Researcher: Let's put both chains down first. What is the target, and what does the binder start from?

Modeller: The target is TusB, a subunit of the sulfurtransferase complex, from Candidatus Bathyarchaeota archaeon; the chain may be one domain of it. The binder is a 72-residue minibinder.

Target sequence: MNILGGVFLTDLLYFVTEKDPACITLASAHKNVDVGICLLQDAVYLGVQRQKDGAFNAAVKSGIPIYAAKRDVNLRGLEKLINSEIKLLDYSEIIDLVIKYNRVINM

Starting binder sequence: DDNENRPLSKEEIIRLIAELLKEAGLSEDTREFLFLIALAHLKNEFGISGITKSNIRSAVKYYVDLYKKEQQ

The two are predicted to dock like this:
């Protein structure tokens, strides 16, 4: 529901830190709220594996921007495996996301 | 102390969080992760304009202590 009666581009940013696709499903469940997902730590693996449940695919299909910490991807050797729909961000860019979004939820 | 409760610039916020995490003796990977988590918490609780040295110290201490408990 749009409190201000318009489209909000940066309402909720989810930091997903665990390798649990249910976190993607929960972040994607919002209606009329502009959600972003930022994968950190082991959650970057969610951007690599083909999930039977389709939580990642459903989020992308809904137009939800999915980001991942480039450092976490690199430390795990996932650079060439990470889904191309994911925007790899350096540390400074993730800080800018935190400032840009109205709220940030740590999952 | 008035210095502890004044508004901080973005650069001051970044610098102080990073400094406190480095003082805690954590690896670079852990410091980067806890930095992002602490910053998100501070923004949610206070807004960027409400972040002060006082609440940074409290937030960093909280997350460092939580992390160390999880390490058992």

Researcher: Where does the binder sit, and how far can these results be trusted?

Modeller: Nothing here has been measured in a lab: the structures are computed, and each effect is called from a structure prediction model's own score for the interface. In the starting model, the binder's second helix does most of the work. Its F35 and L36 lie on the target's helical residues Y91, I94 and I95, while its A40 rests on strand residues F15 and V104. The binder's E32 forms a salt bridge with the target's R71. Its K43 reaches the far end of the site, where the side chain hydrogen-bonds to the backbone of V98, I99 and Y101. From helix 1, K10 pairs with the target's D96. This design is the first baseline.

Researcher: Take the E28A/F35M mutant, with both substitutions on helix 2. True or false: it would outperform the baseline in binding the target?

Modeller: False; the two are predicted to tie, so the baseline stays. E28 has no lasting contact with the target, and neither does A28. F35 touches Y91 and I95, whereas M35 keeps only Y91. Methionine is also hydrophobic, which may be why it can stand in for phenylalanine here.

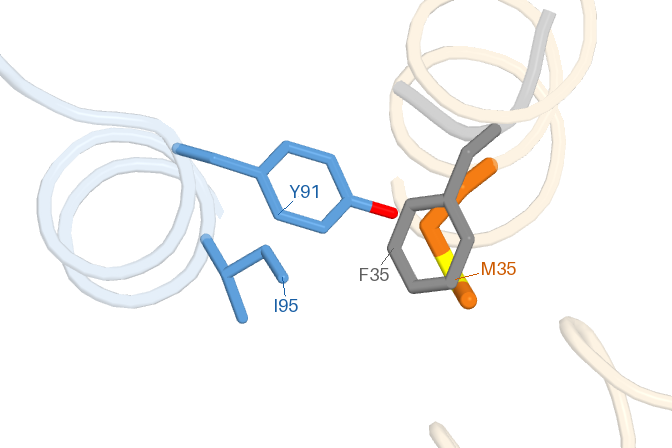
F35M beside the target's Y91 and I95, with the old side chain in gray, the new one in orange and the target's residues in blue. Each close-up shows one of several predicted models, with close polar atoms joined by dashes; a bond that most other predictions lack is treated as absent in the text.

Researcher: Next is D29Q/E32R, near the target's R71. What would you expect if it were tested against the target?

Modeller: Expect roughly unchanged binding, so the baseline stays. D29 only grazes R71 and L75, and Q29 makes no lasting contact. E32 gives up its salt bridge, and R32 places a second positive charge near R71. Yet R32 still lies against Y91, and its backbone hydrogen-bonds to that residue. Those contacts may offset the charge clash.

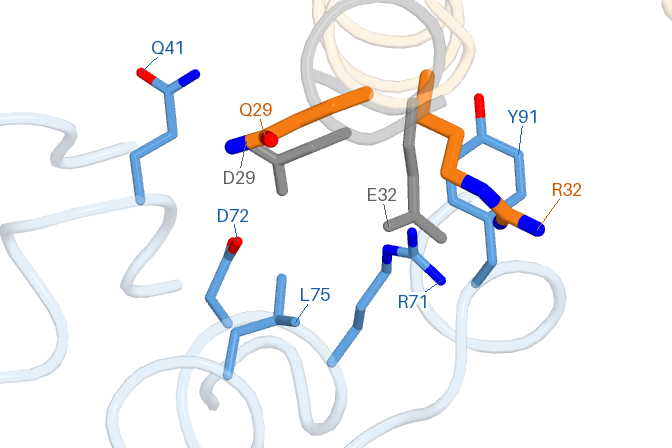
E32R and D29Q near the target's Q41, R71, D72, L75 and Y91.

Researcher: The E28D/A40L mutant puts a larger side chain where A40 meets F15 and V104. Does it raise, lower or preserve binding?

Modeller: It lowers it, and the predicted loss is large. The baseline stays. The model can't place this mutant with any confidence, so there are no new contacts to read. A likely reason is size: A40 sits directly against the target, and leucine may be too big for the space. E28D changes too, so the blame isn't fully isolated.

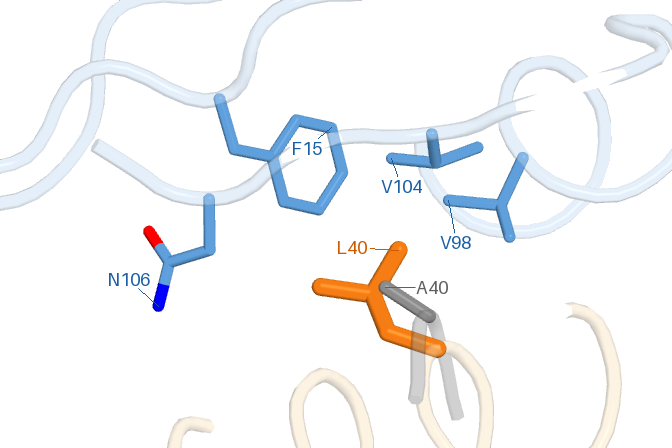
A40L beside the target's F15, V98, V104 and N106.

Researcher: Now F35L/L36Q, two neighbours facing Y91, I94 and I95. Relative to the baseline, is it a tighter or a looser binder?

Modeller: Looser, and by a wide margin in the prediction; the baseline is kept. Again no trustworthy pose comes out. F35L swaps one hydrophobic residue for another, but L36Q puts a polar side chain where leucine met Y91 and I94. That mismatch is the likelier problem, though this mutant alone can't separate the two.

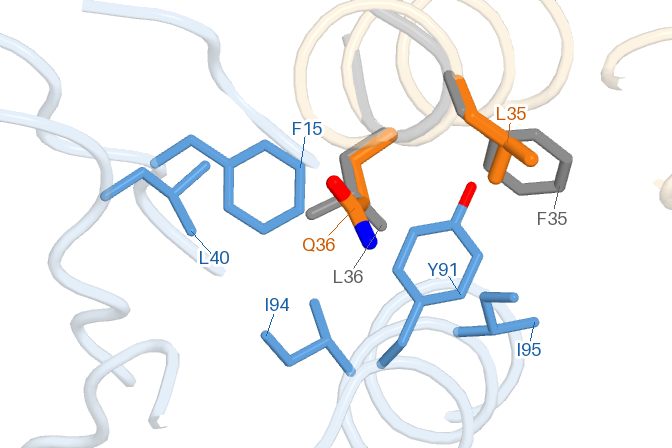
L36Q and F35L, laid onto the earlier design's pose, near the target's F15, L40, Y91, I94 and I95.

Researcher: How does E32L/I37H change affinity for the target?

Modeller: It probably leaves it unchanged, and neither substitution is carried forward. L32 loses the salt bridge with R71 but still lies against R71 and Y91. H37 keeps I37's contact with N106. Elsewhere, K43 loses its hydrogen bonds to the backbone of V98 and I99. Leucine's hydrophobic contact may make up for the missing charge pair.

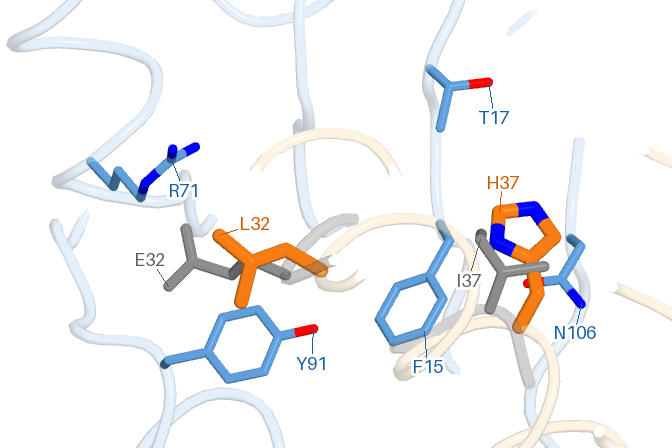
E32L and I37H near the target's F15, T17, R71, Y91 and N106.

Researcher: E32I/F33N changes position 32 again, along with the residue that touches T17 and Q41. Does it sacrifice binding strength?

Modeller: No, strength is predicted to be preserved, and the baseline remains in place. I32 covers R71 and Y91 without a salt bridge, much as L32 does. N33 holds on to Q41 but lets go of T17. Position 33 may lie near enough to polar Q41 for asparagine to be acceptable.

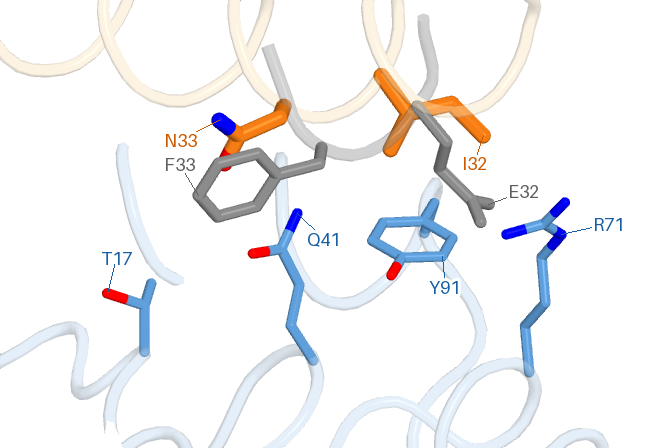
E32I and F33N near the target's T17, Q41, R71 and Y91.

Researcher: I14L/L36V pairs a helix 1 residue with one on helix 2. True or false: it would outperform the baseline?

Modeller: True; it is predicted to bind better, and both substitutions enter the new baseline. I14 only brushes I95, while L14 rests firmly on it. V36 keeps L36's contacts with Y91 and I94 and adds F15, although F35 loses Y91. The added hydrophobic contact plausibly helps, but the two substitutions can't be credited separately.

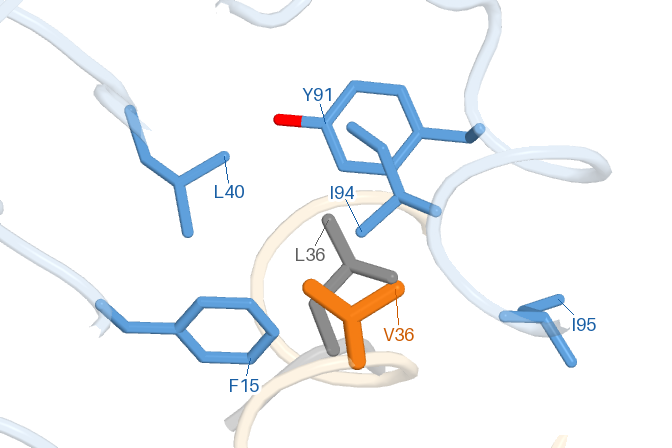
L36V near the target's F15, L40, Y91, I94 and I95.

Researcher: With V36 in the baseline, consider V36D/H41Q. What would you expect against the target?

Modeller: Expect much weaker binding, likely; the baseline doesn't change. The prediction settles on no reliable pose. V36 sits among F15, Y91 and I94, and aspartate would bring a negative charge into those largely hydrophobic surroundings. H41 has only a marginal contact with N106, so V36D is the more probable cause.

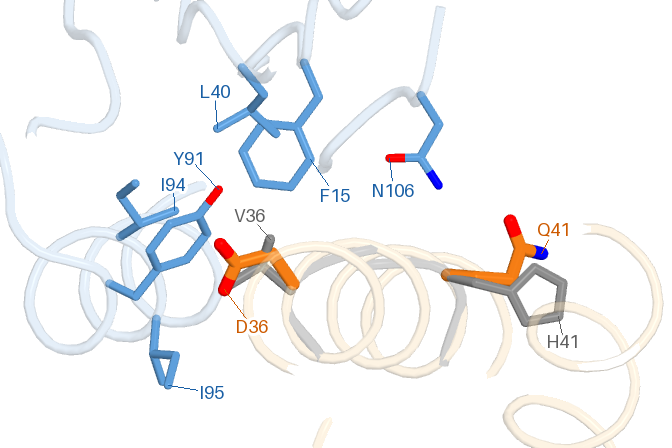
V36D and H41Q, laid onto the earlier design's pose, near the target's F15, L40, Y91, I94, I95 and N106.

Researcher: D29E/E32M lengthens one acid and removes another. Does it raise, lower or preserve binding?

Modeller: It raises it, according to the prediction, and both substitutions join the baseline. D29 has a salt bridge with R71; E29 forms one with R76 instead and touches L75, despite lying near the negative D72. M32 gives up E32's salt bridge but still covers R71 and Y91. One charge pair is thus kept while hydrophobic contact grows, which may be the benefit of the pair.

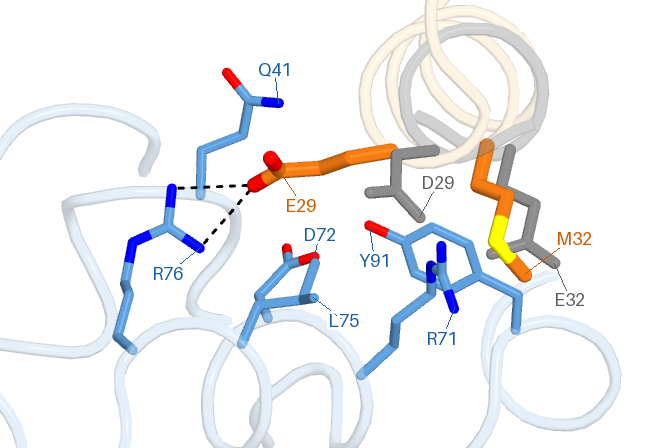
D29E and E32M near the target's Q41, R71, D72, L75, R76 and Y91.

Researcher: Then E29H/K43G, with one substitution at each end of the contact surface. Is it a tighter or a looser binder than the baseline?

Modeller: Looser, with a large predicted drop, so neither is kept. No dependable pose emerges. E29 pairs with R76, a role histidine can't fill with a negative charge. K43 touches V98 and I99 and bonds to the backbone of Y101 and N102, and glycine has no side chain to do any of that. Either loss could matter.

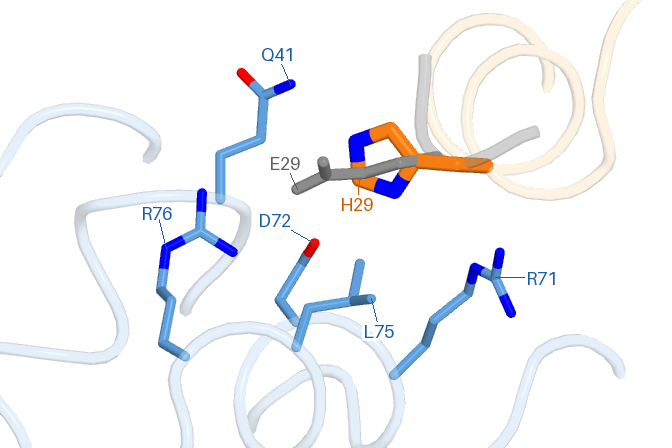
E29H near the target's Q41, R71, D72, L75 and R76.

Researcher: V36L/K43A puts leucine back at position 36 and trims the lysine. How does it change affinity?

Modeller: It probably lowers it, plainly though not drastically. The baseline holds. L36 actually touches more than V36 does, adding L40 and I95 to F15, Y91 and I94. A43, however, has no lasting contact at all. Losing the lysine's hydrogen bonds is the likelier cause.

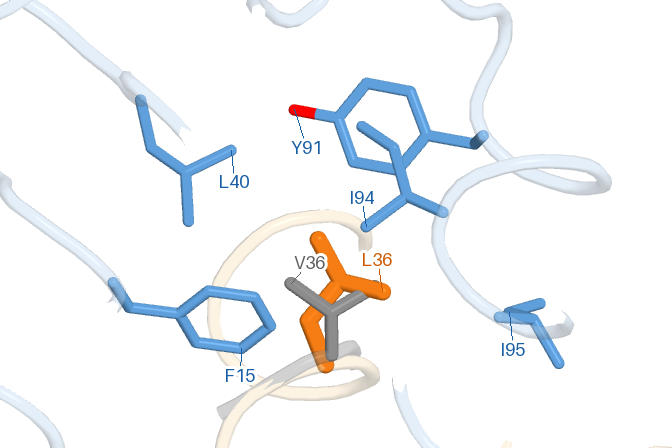
V36L near the target's F15, L40, Y91, I94 and I95.

Researcher: F33M/V36M places two methionines on the same helix. Does it sacrifice binding strength?

Modeller: Yes, a great deal of strength is predicted to be sacrificed, and the baseline stays. The contacts don't explain so large a fall. M33 keeps T17 and Q41 and loses only L40, while M36 keeps F15, Y91 and I94. Nearby, M32 comes away from R71 and E29 trades L75 for Q41.

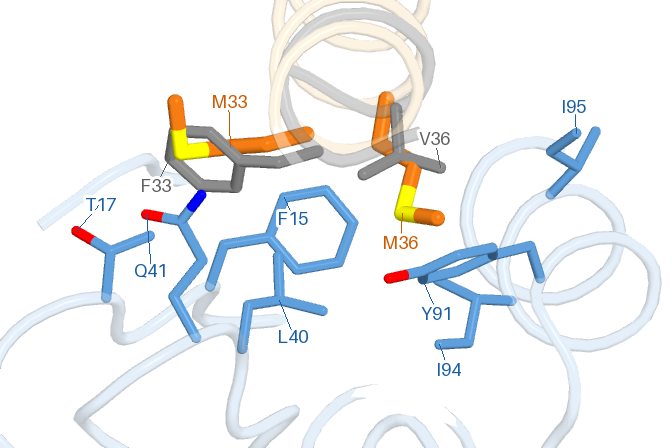
V36M and F33M near the target's F15, T17, L40, Q41, Y91, I94 and I95.

Researcher: M32I/A40I enlarges position 40 again, this time with isoleucine. True or false: it would outperform the baseline?

Modeller: False; it is predicted to do far worse, and nothing is carried over. The model has no convincing placement for it. A40 rests on V104, and isoleucine is much bulkier, so crowding is again a fair guess. Isoleucine at 32 was part of a mutant that tied in the original background, which makes it the weaker suspect.

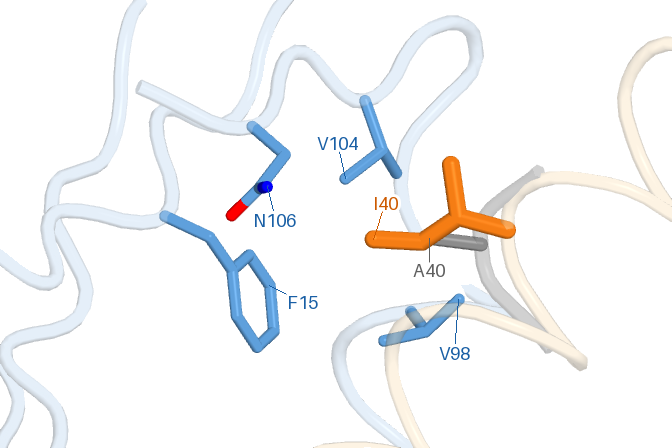
A40I beside the target's F15, V98, V104 and N106.

Researcher: F35L returns, now with L66K on helix 3. What would you expect against the target?

Modeller: Expect stronger binding, probably, and both substitutions become part of the baseline. L35 keeps F35's contact with I95. Position 66 has no lasting contact with the target either before or after, while K10 regains its salt bridge with D96. The smaller hydrophobic side chain evidently serves at 35, but the contacts don't show which change brings the gain.

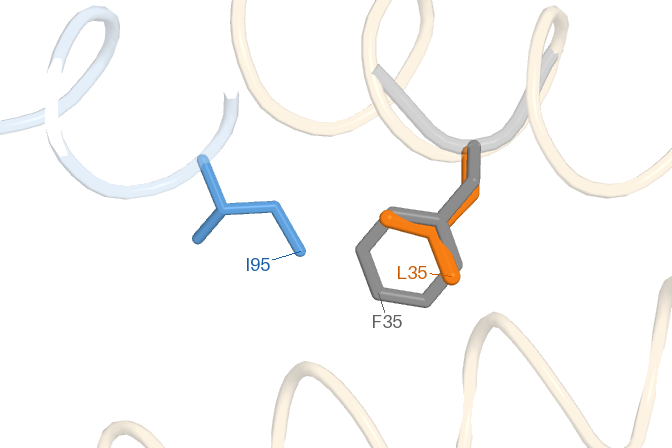
F35L beside the target's I95.

Researcher: F33E/K43A puts an acid where F33 touches T17, L40 and Q41, and trims K43 once more. Does it raise, lower or preserve binding?

Modeller: It lowers it, and severely, by prediction; the baseline is unchanged. No pose can be relied on. K43 bonds to the backbone of V98, Y101 and N102, and alanine can't replace those bonds. F33E also swaps an aromatic ring for a charge, so the fault can't be assigned from this mutant.

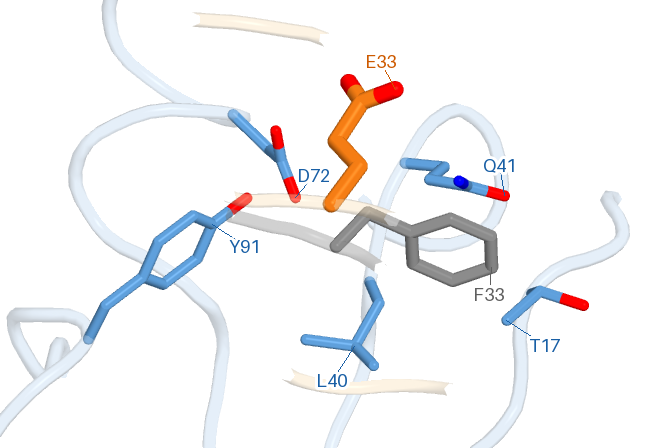
F33E near the target's T17, L40, Q41, D72 and Y91.

Researcher: V36L/K43A comes up again, now on the updated baseline. Tighter or looser?

Modeller: Looser, and this time the predicted loss is large; the baseline stands. The pattern repeats: L36 adds L40 and I95 to the contacts of V36, while A43 touches nothing steadily. M32 also loses R71. More contact at 36 doesn't compensate, which again points towards the missing lysine.

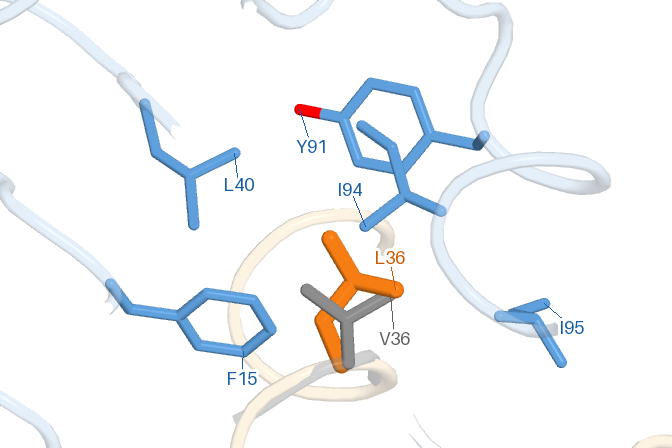
V36L on the updated baseline, near the target's F15, L40, Y91, I94 and I95.

Researcher: E28K/M32E reverses the charge at 28 and restores glutamate at 32. How does it change affinity?

Modeller: It probably lowers it, by a clear amount, so both are dropped. In this baseline E28 forms a salt bridge with R71, but K28 scarcely meets that residue. E32 picks up a salt bridge with R71 and keeps Y91, while E29 loses its pairing with R76. Lysine near the positive R71 is a plausible drawback.

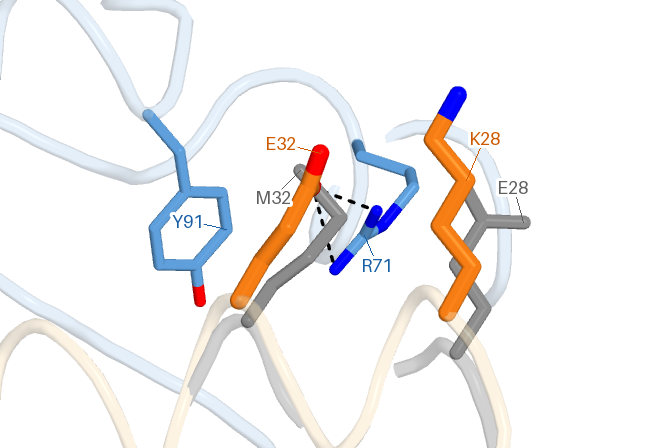
M32E and E28K near the target's R71 and Y91.

Researcher: F33E appears again, this time with N44G. Does it sacrifice binding strength?

Modeller: No, strength is predicted to improve, and both substitutions enter the baseline. F33 touches T17, L40 and Q41. E33 instead hydrogen-bonds to Q41, forms a salt bridge with R71 and lies against Y91, though D72's negative charge is close. G44 loses N44's hydrogen bond to the backbone of V104. The new charge pair with R71 may outweigh that loss.

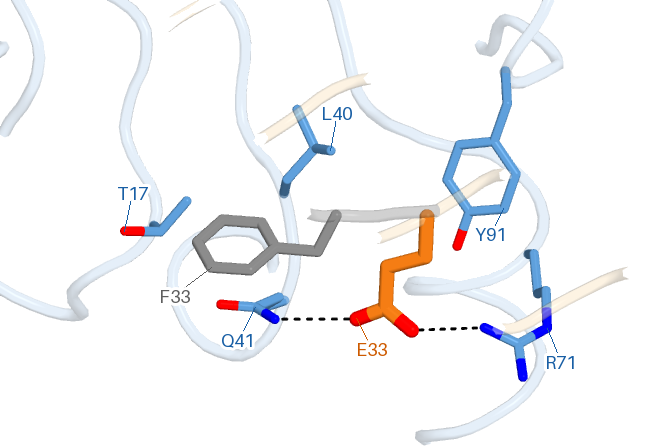
F33E near the target's T17, L40, Q41, R71 and Y91.

Researcher: Consider K10E/K43L on that baseline. True or false: it would outperform it?

Modeller: False; it is predicted to fall far short, and the baseline stays. E10 still touches I99, as K10 does. L43 keeps V98 and V104 but loses K43's hydrogen bonds to the backbone of V98, I99 and Y101. Leucine can supply hydrophobic contact but not those bonds, a likely part of the loss.

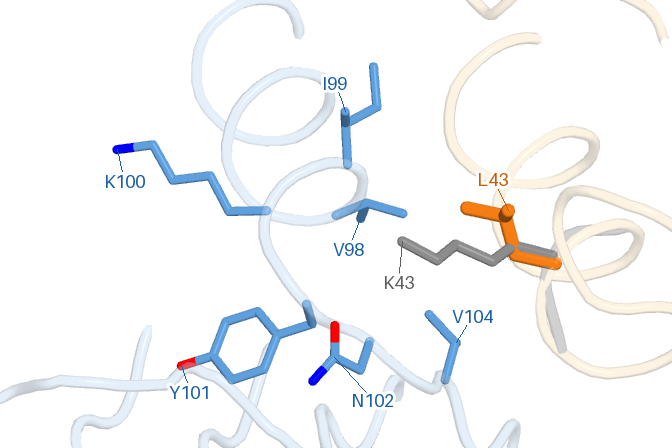
K43L near the target's V98, I99, K100, Y101, N102 and V104.

Researcher: Which design stands as the overall best, and what does it contain?

Modeller: It is the F33E/N44G mutant, which also carries I14L, L36V, D29E, E32M, F35L and L66K. It is predicted to be a far better binder than the starting design, with a confidently modelled interface.

Final binder sequence: DDNENRPLSKEEILRLIAELLKEAGLSEETRMELLVIALAHLKGEFGISGITKSNIRSAVKYYVDKYKKEQQ

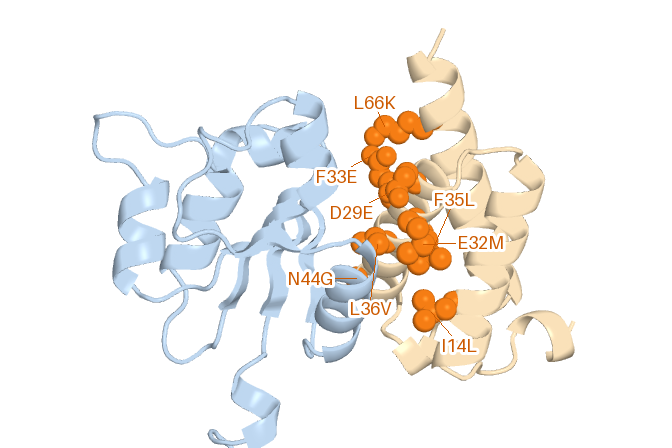
The whole final complex, with the target in pale blue, the binder in pale orange and the side chains that differ from the start as orange spheres.

Researcher: So what does this target want from a binder?

Modeller: The predictions favor a helix with a hydrophobic middle and polar contacts towards both ends. In the middle, position 36 wants a compact hydrophobic side chain against F15, Y91 and I94. Valine is the best seen, and both mutants with a polar or charged residue there lose their pose. Position 35 accepts leucine beside I95, and L14 supports the same patch from helix 1. Position 40 should stay small: both mutants with a bulkier residue fail badly.

Researcher: And the two ends?

Modeller: At one end, R71 and R76 favor acids at 29 and 33, although E33 succeeds only in the mutant that keeps K43. Position 32 is more forgiving, and methionine over R71 and Y91 is in the best design. At the other end, keep K43, whose side chain bonds to the target's backbone around V98 to Y101. Every mutant that replaces it, with glycine, alanine or leucine, is predicted to be weaker. Each of those carried a second substitution, so the case for the lysine is strong but not isolated.